Interviewer: Here is the starting minibinder: GVEIKYSLEVFEFIESEAIRNYGDKLKSETETDTVAQLFFVLIQYLVTGDKSFITPREMKAVEEILGKSEKELYEAARRLKKRVEEWLERQQ

Its target is a GAF domain-containing protein: MQKSFELHIKKVESLLRGDKKSALNSLVEYLRSNFRAYSWVGVYLLEGDTLVLNAWSGKKATEHTKIPIGMGLCGLAARTKQTVVVGDVSKDPRYLSCFPETKSEIVVPIIDSNGKVLGEIDIDSEELNAFDQSDKRFLEKVAEKLASFLSS

Modelled complex:
Amino acid sequence: MQKSFELHIKKVESLLRGDKKSALNSLVEYLRSNFRAYSWVGVYLLEGDTLVLNAWSGKKATEHTKIPIGMGLCGLAARTKQTVVVGDVSKDPRYLSCFPETKSEIVVPIIDSNGKVLGEIDIDSEELNAFDQSDKRFLEKVAEKLASFLSS
Amino acid sequence: GVEIKYSLEVFEFIESEAIRNYGDKLKSETETDTVAQLFFVLIQYLVTGDKSFITPREMKAVEEILGKSEKELYEAARRLKKRVEEWLERQQ
Repeated sequence: MQKSFELHIKKVESLLRGDKKSALNSLVEYLRSNFRAYSWVGVYLLEGDTLVLNAWSGKKATEHTKIPIGMGLCGLAARTKQTVVVGDVSKDPRYLSCFPETKSEIVVPIIDSNGKVLGEIDIDSEELNAFDQSDKRFLEKVAEKLASFLSS
Repeated sequence: GVEIKYSLEVFEFIESEAIRNYGDKLKSETETDTVAQLFFVLIQYLVTGDKSFITPREMKAVEEILGKSEKELYEAARRLKKRVEEWLERQQ
């Protein structure tokens, strides 16, 4: 991912400009379109103690547009301030099913420079073990850029 | 009564009570979080009537972790709800 990591990060930076809603929509579409295993990509923003879906890209909409901080893998990532990687969602009872086709999930918290959780990037895959350390490192950098953008 | 909300503070209290009550049965952080999450959603159901976040998979997992039936888990949730209410009142 060396050269492609840098190219993807530069593209992400160029998308995170201007209107926040438009930037978020461009980001999720970019991630969905450029990574075959990313079957559904969403950005939730934390409003009080609720994660609220602000942008997504995928085959269909989720019914979980508002997720309390105590719920699911999205809630876990927000509560712990740690990336959550689940290689097989059928083996994690905390998984809140959005799509029957989902086999793995990564949730990356968006954390500002003060350690405050602003939200998270949530990605579902129809493949088992779709997210490795390279994906984790890449998406954590995307989340850093997103945090800077949302804080500006 | 005292309003119970979907707050992180309430979740953390429920988690601490789960550790206190069931710590010898909790083999991992994943099991602890699973038990805390089920009690959190059960209490929210008891308060609001909303059961949309209660899943059969998570219920079954906690039944196995704690060696308790679904009925016993609801009874424990009712007792825990009272403790949450008492705790929230002391915070006022």

How does the binder sit?

Designer: Its second helix forms the center. Binder Q37, F40 and V41 gather around target loop residue M71, while binder D33 pairs with target R79 and R94. From the first helix, L8 and F11 reach target I69, G70 and R79, and the third helix rests against target P93. These structures and all binding effects are model predictions, so experiments might show something different.

Interviewer: What does the binder swap pair Y6I+Q37W do?

Designer: Loop residue Y6 grazes target D49, P68 and I69. Q37 lies against target M71 and R94 and hydrogen-bonds to the G72 and R94 backbones. The variant is predicted to bind far worse, with no reliable placement. Tryptophan may be too bulky here, though neither swap is isolated.

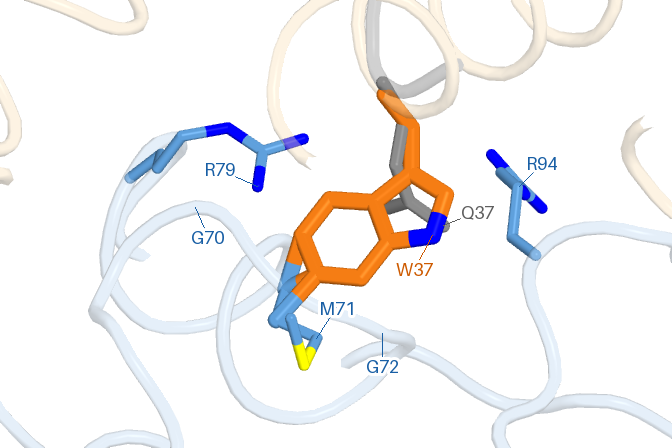
Q37W is shown with target G70, M71, G72 and R94, with the old side chain gray, the new one orange and target residues blue. Dashes in these pictures mark polar contacts in a single prediction; the text goes by what most predictions agree on, which may be fewer bonds.

Interviewer: And D33Y+Q37E+F40H?

Designer: These replace the salt-bridging aspartate, that same glutamine, and a ring covering target G70 and M71. The step is computed to be strongly unfavorable, leaving the pose uncertain. Lost charge pairing, hydrogen bonding and packing could all contribute.

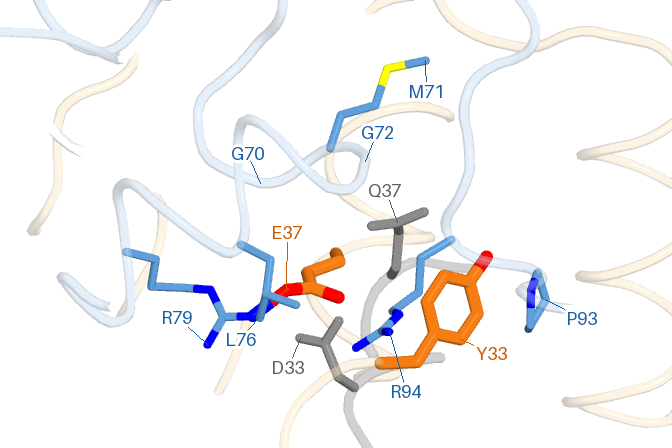
Q37E and D33Y appear near target M71, G72, R79 and R94.

Interviewer: What about F11T alone?

Designer: F11 lies against target G70 and R79. With threonine, the design is predicted to bind far worse and has no dependable pose. A small polar group probably cannot replace a flat ring over glycine and arginine.

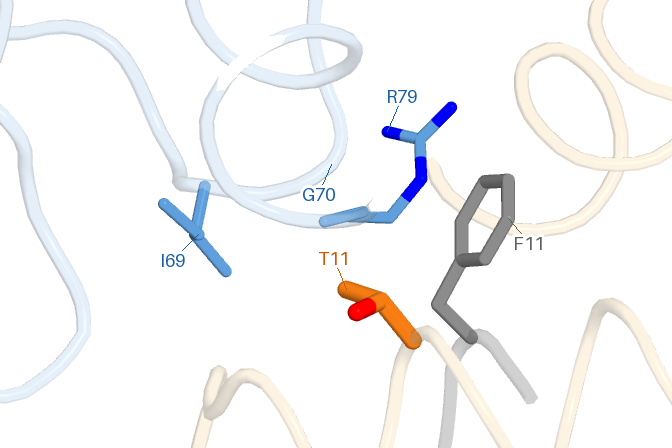
F11T is drawn beside target I69, G70 and R79.

Interviewer: How does F11E+F40H fare?

Designer: Both rings meet target G70, with F11 also on R79 and F40 on M71. Replacing them is computed to be highly unfavorable. No trustworthy complex emerges, perhaps because polar groups cover this surface poorly.

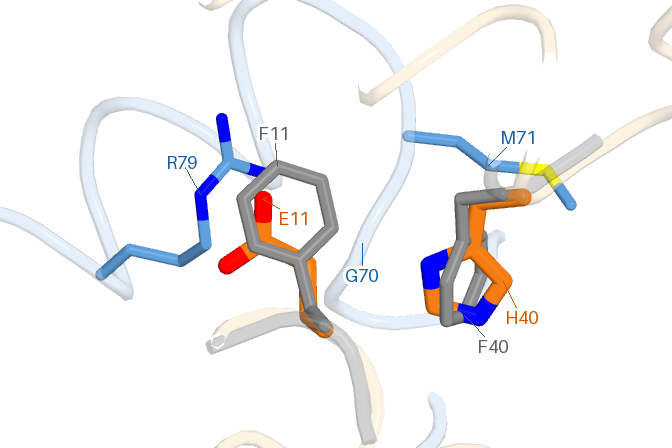
F11E and F40H appear with target G70, M71 and R79.

Interviewer: What happens with E58L?

Designer: E58, in the third helix, leans on target P93. This variant is predicted to bind far better and becomes the current lead. Leucine only brushes the proline. Binder Q37 gains target G70 and binder R57 bonds to the target S90 backbone, while binder T34 leaves P93. Removing a charge beside a nonpolar ring may help, but the contacts hardly explain so large a gain.

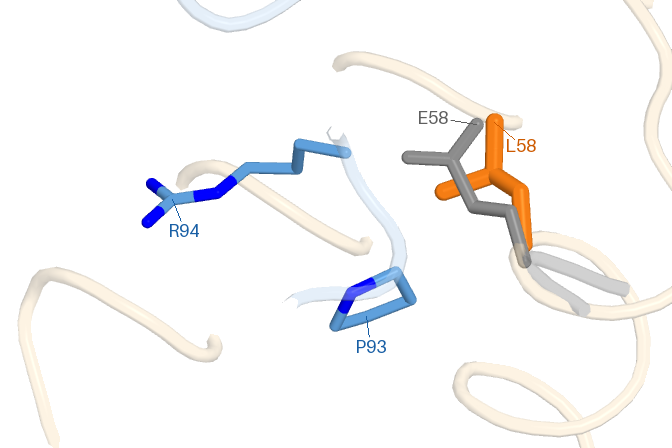
E58L is shown near target P93 and R94.

Interviewer: And adding E9D+D33N?

Designer: E9, in the first helix, sits near the similarly charged target D49, and D33 bridges to target R79 and R94. The pair is computed to be strongly unfavorable. D9 makes no lasting contact, and N33 has only a hydrogen bond to R94. Losing the aspartate's charge is the likelier cause, even though binder E15 now pairs with R79.

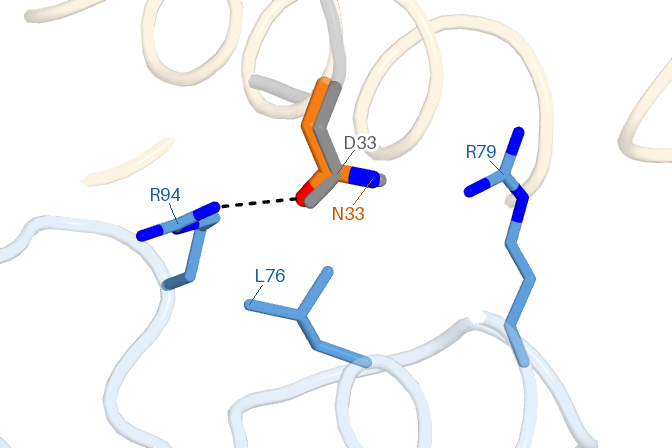
D33N appears with target L76, R79 and R94.

Interviewer: What about L8I?

Designer: L8 touches target I69 and R79, and its backbone hydrogen-bonds to target D49. Predicted binding is about the same, so leucine stays. Isoleucine keeps only R79, suggesting some tolerance here.

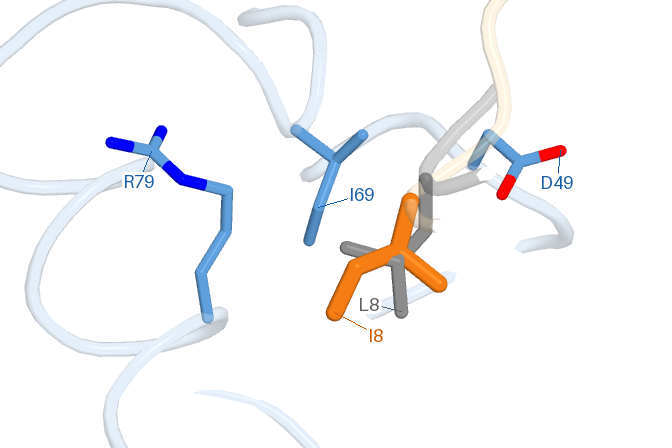
L8I is drawn with target D49, I69 and R79.

Interviewer: How does T30M+V41S do?

Designer: Both are in the second helix, T30 skimming target R94 and V41 resting on target M71. The result is predicted to bind better and becomes the current lead. M30 reaches target D92, while S41 scarcely meets M71. Methionine's length may supply useful packing, but either swap could be responsible.

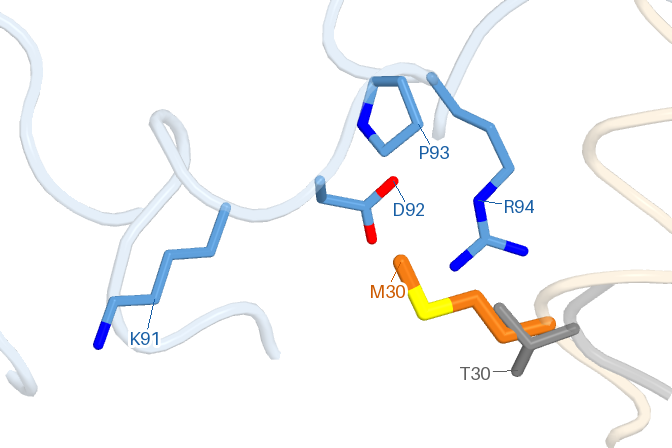
T30M is shown beside target K91, D92, P93 and R94.

Interviewer: And Y6T?

Designer: Y6 now brushes target D49 and I69. The swap is computed to be roughly neutral and is not kept. Threonine settles against target P68, but this loop position seems to contribute little.

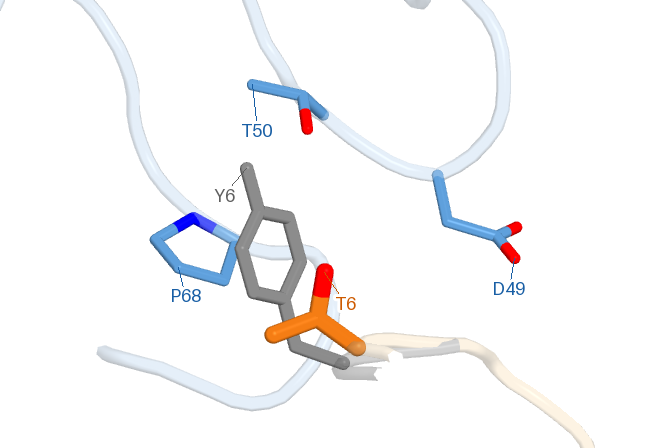
Y6T appears near target D49, T50 and P68.

Interviewer: What comes of F11E+A61V?

Designer: F11 covers target G70 and R79, and A61, in the third helix, meets target P93. This design is predicted to bind far worse than the current lead. Those contacts persist, E11 adds a salt bridge to R79, and binder R57 reaches P93. Charge pairing apparently cannot replace the ring, though valine may share the blame.

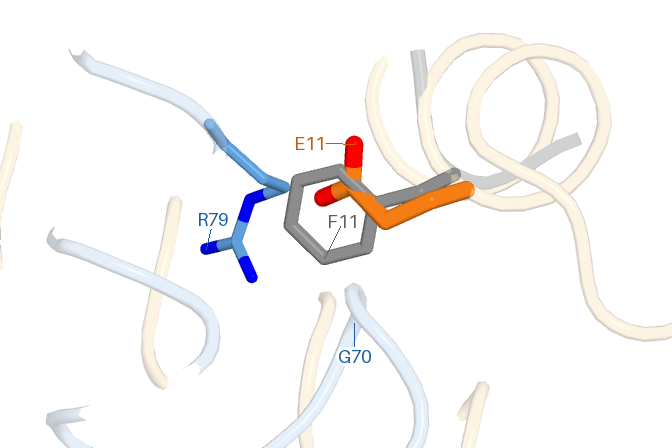
F11E is drawn with target G70 and R79.

Interviewer: What about T34I?

Designer: In the current lead, second-helix T34 rests on target P93 again. Predicted binding is essentially unchanged, so threonine remains. Isoleucine adds target R94 and binder R57 gains P93, so extra contacts need not bring a benefit.

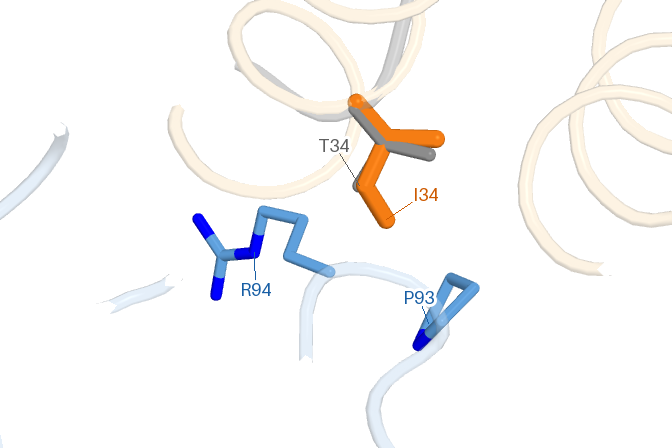
T34I appears beside target P93 and R94.

Interviewer: And F11L?

Designer: This exchanges the ring on target G70 and R79 for another hydrophobic group. It is computed to be highly unfavorable. Leucine touches both partners, but binder L8 loses target I69. Together with the threonine and glutamate variants, this suggests that a broad aromatic face matters beyond hydrophobicity.

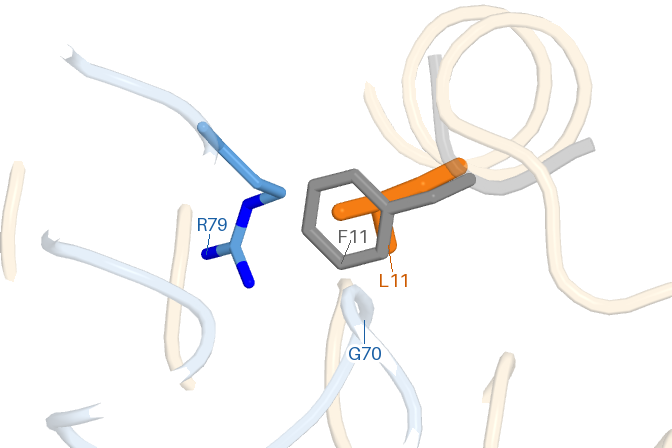
F11L is shown against target G70 and R79.

Interviewer: What does Q37I do?

Designer: Q37 contacts target G70, M71 and R94 and hydrogen-bonds to the G72 backbone. The variant is predicted to bind worse. Isoleucine retains only R94, and binder R57 trades its bond to the target D92 backbone for contact with P93. The site probably suits glutamine's reach and polar tip.

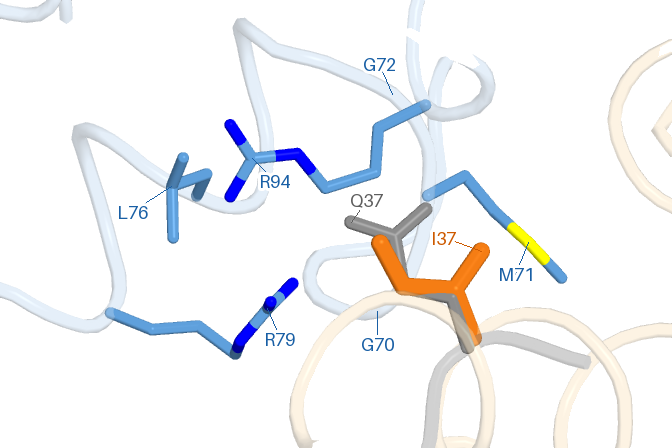
Q37I is drawn among target G70, M71, G72 and R94.

Interviewer: How about Y6F+Q37H+R57L?

Designer: Y6 skims target D49 and I69, Q37 holds the target loop around G72, and third-helix R57 hydrogen-bonds to the backbones of target V89 and D92. The combination is computed to be strongly unfavorable. F6 grazes D49, H37 keeps the G72 bond but loses target G70, and L57 gives up both bonds to lie on target P93. Histidine may fit poorly, but the effects cannot be separated.

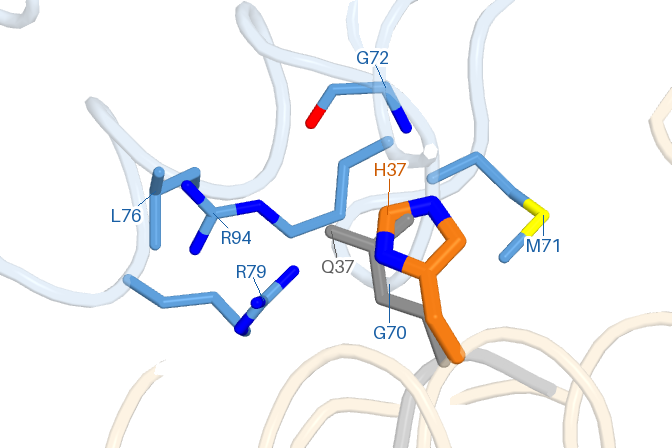
Q37H appears among target G70, M71, G72 and R94.

Interviewer: And Y6R+D33V+F40L?

Designer: Y6 has those same light contacts, D33 pairs with target R79 and R94, and F40 covers target P68, G70 and M71. This design is predicted to bind far worse, and its placement is unresolved. Losing the salt bridges is a plausible cause, as in the step containing D33N, although the other swaps may also hurt.

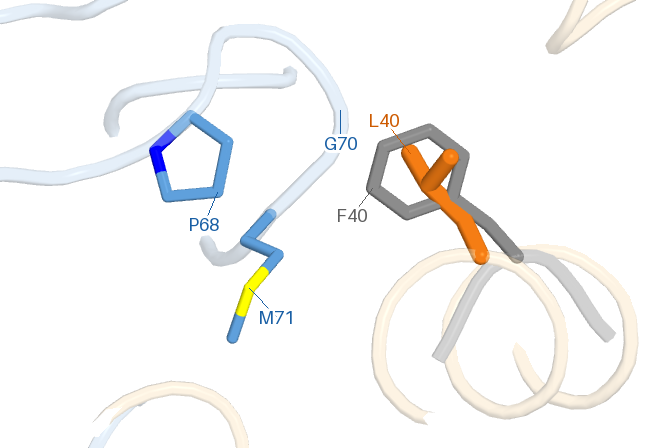
F40L is shown with target P68, G70 and M71.

Interviewer: What happens with Y6F+Q44Y+R57E?

Designer: Y6 brushes target D49 and I69, second-helix Q44 has no consistent partner, and R57 bonds to the target V89 and D92 backbones. The step is computed to be favorable, and all three swaps are kept. F6 stays peripheral, Y44 lies across target P68 and M71, and E57 only skims target P93. Binder Q37 adds packing against target G72, and binder F53 against target I67. The new ring plausibly helps, though no variant isolates it, and R57's bonds appear dispensable here.

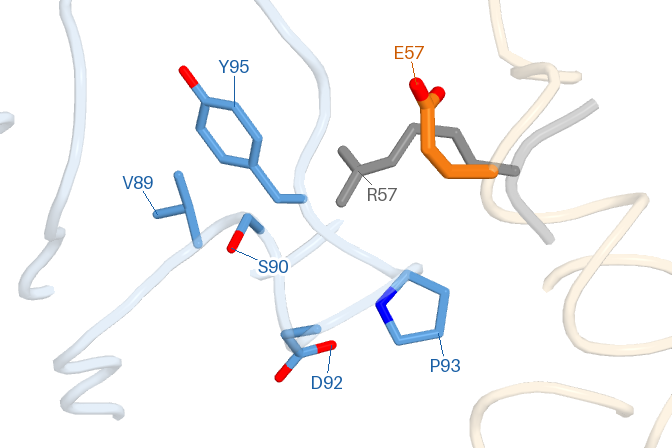
R57E appears near target V89, S90, D92 and P93.

Interviewer: Which design ranks highest overall?

Designer: The one carrying Y6F+T30M+V41S+Q44Y+R57E+E58L, which is predicted to bind far better than the start, with a confidently modelled interface. Its sequence is: GVEIKFSLEVFEFIESEAIRNYGDKLKSEMETDTVAQLFFSLIYYLVTGDKSFITPELMKAVEEILGKSEKELYEAARRLKKRVEEWLERQQ

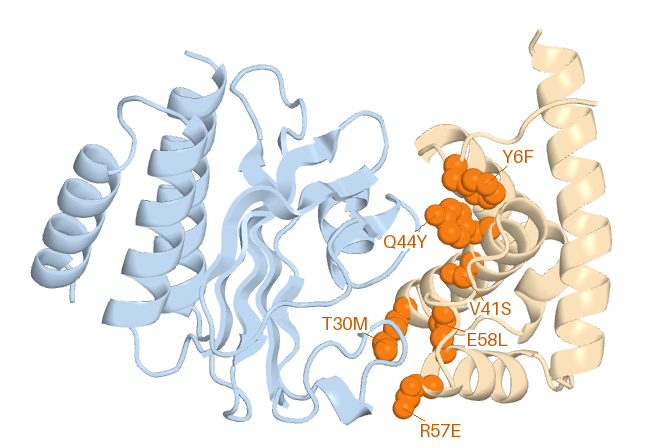
The final complex shows the target in pale blue and the binder in pale orange, with side chains that differ from the start as orange spheres.

Interviewer: What does this target want from a binder?

Designer: The predictions favor phenylalanine at binder position 11, over target G70 and R79, and glutamine at 37, reaching the target G72 backbone. Single swaps support both. On the weaker evidence of combined swaps, they favor an acid at 33 for target R79 and R94, aromatic rings at 40 and 44 around target M71, and methionine at 30 beside target D92. Leucine is strongly preferred to glutamate at 58, near target P93. Binder L8 and F53 extend the nonpolar packing, while positions 6, 8 and 34 tolerate some change.

The changes to avoid are removing the ring at 11, putting a branched or bulky group at 37 and, probably, neutralizing 33 or replacing the phenylalanine at 40.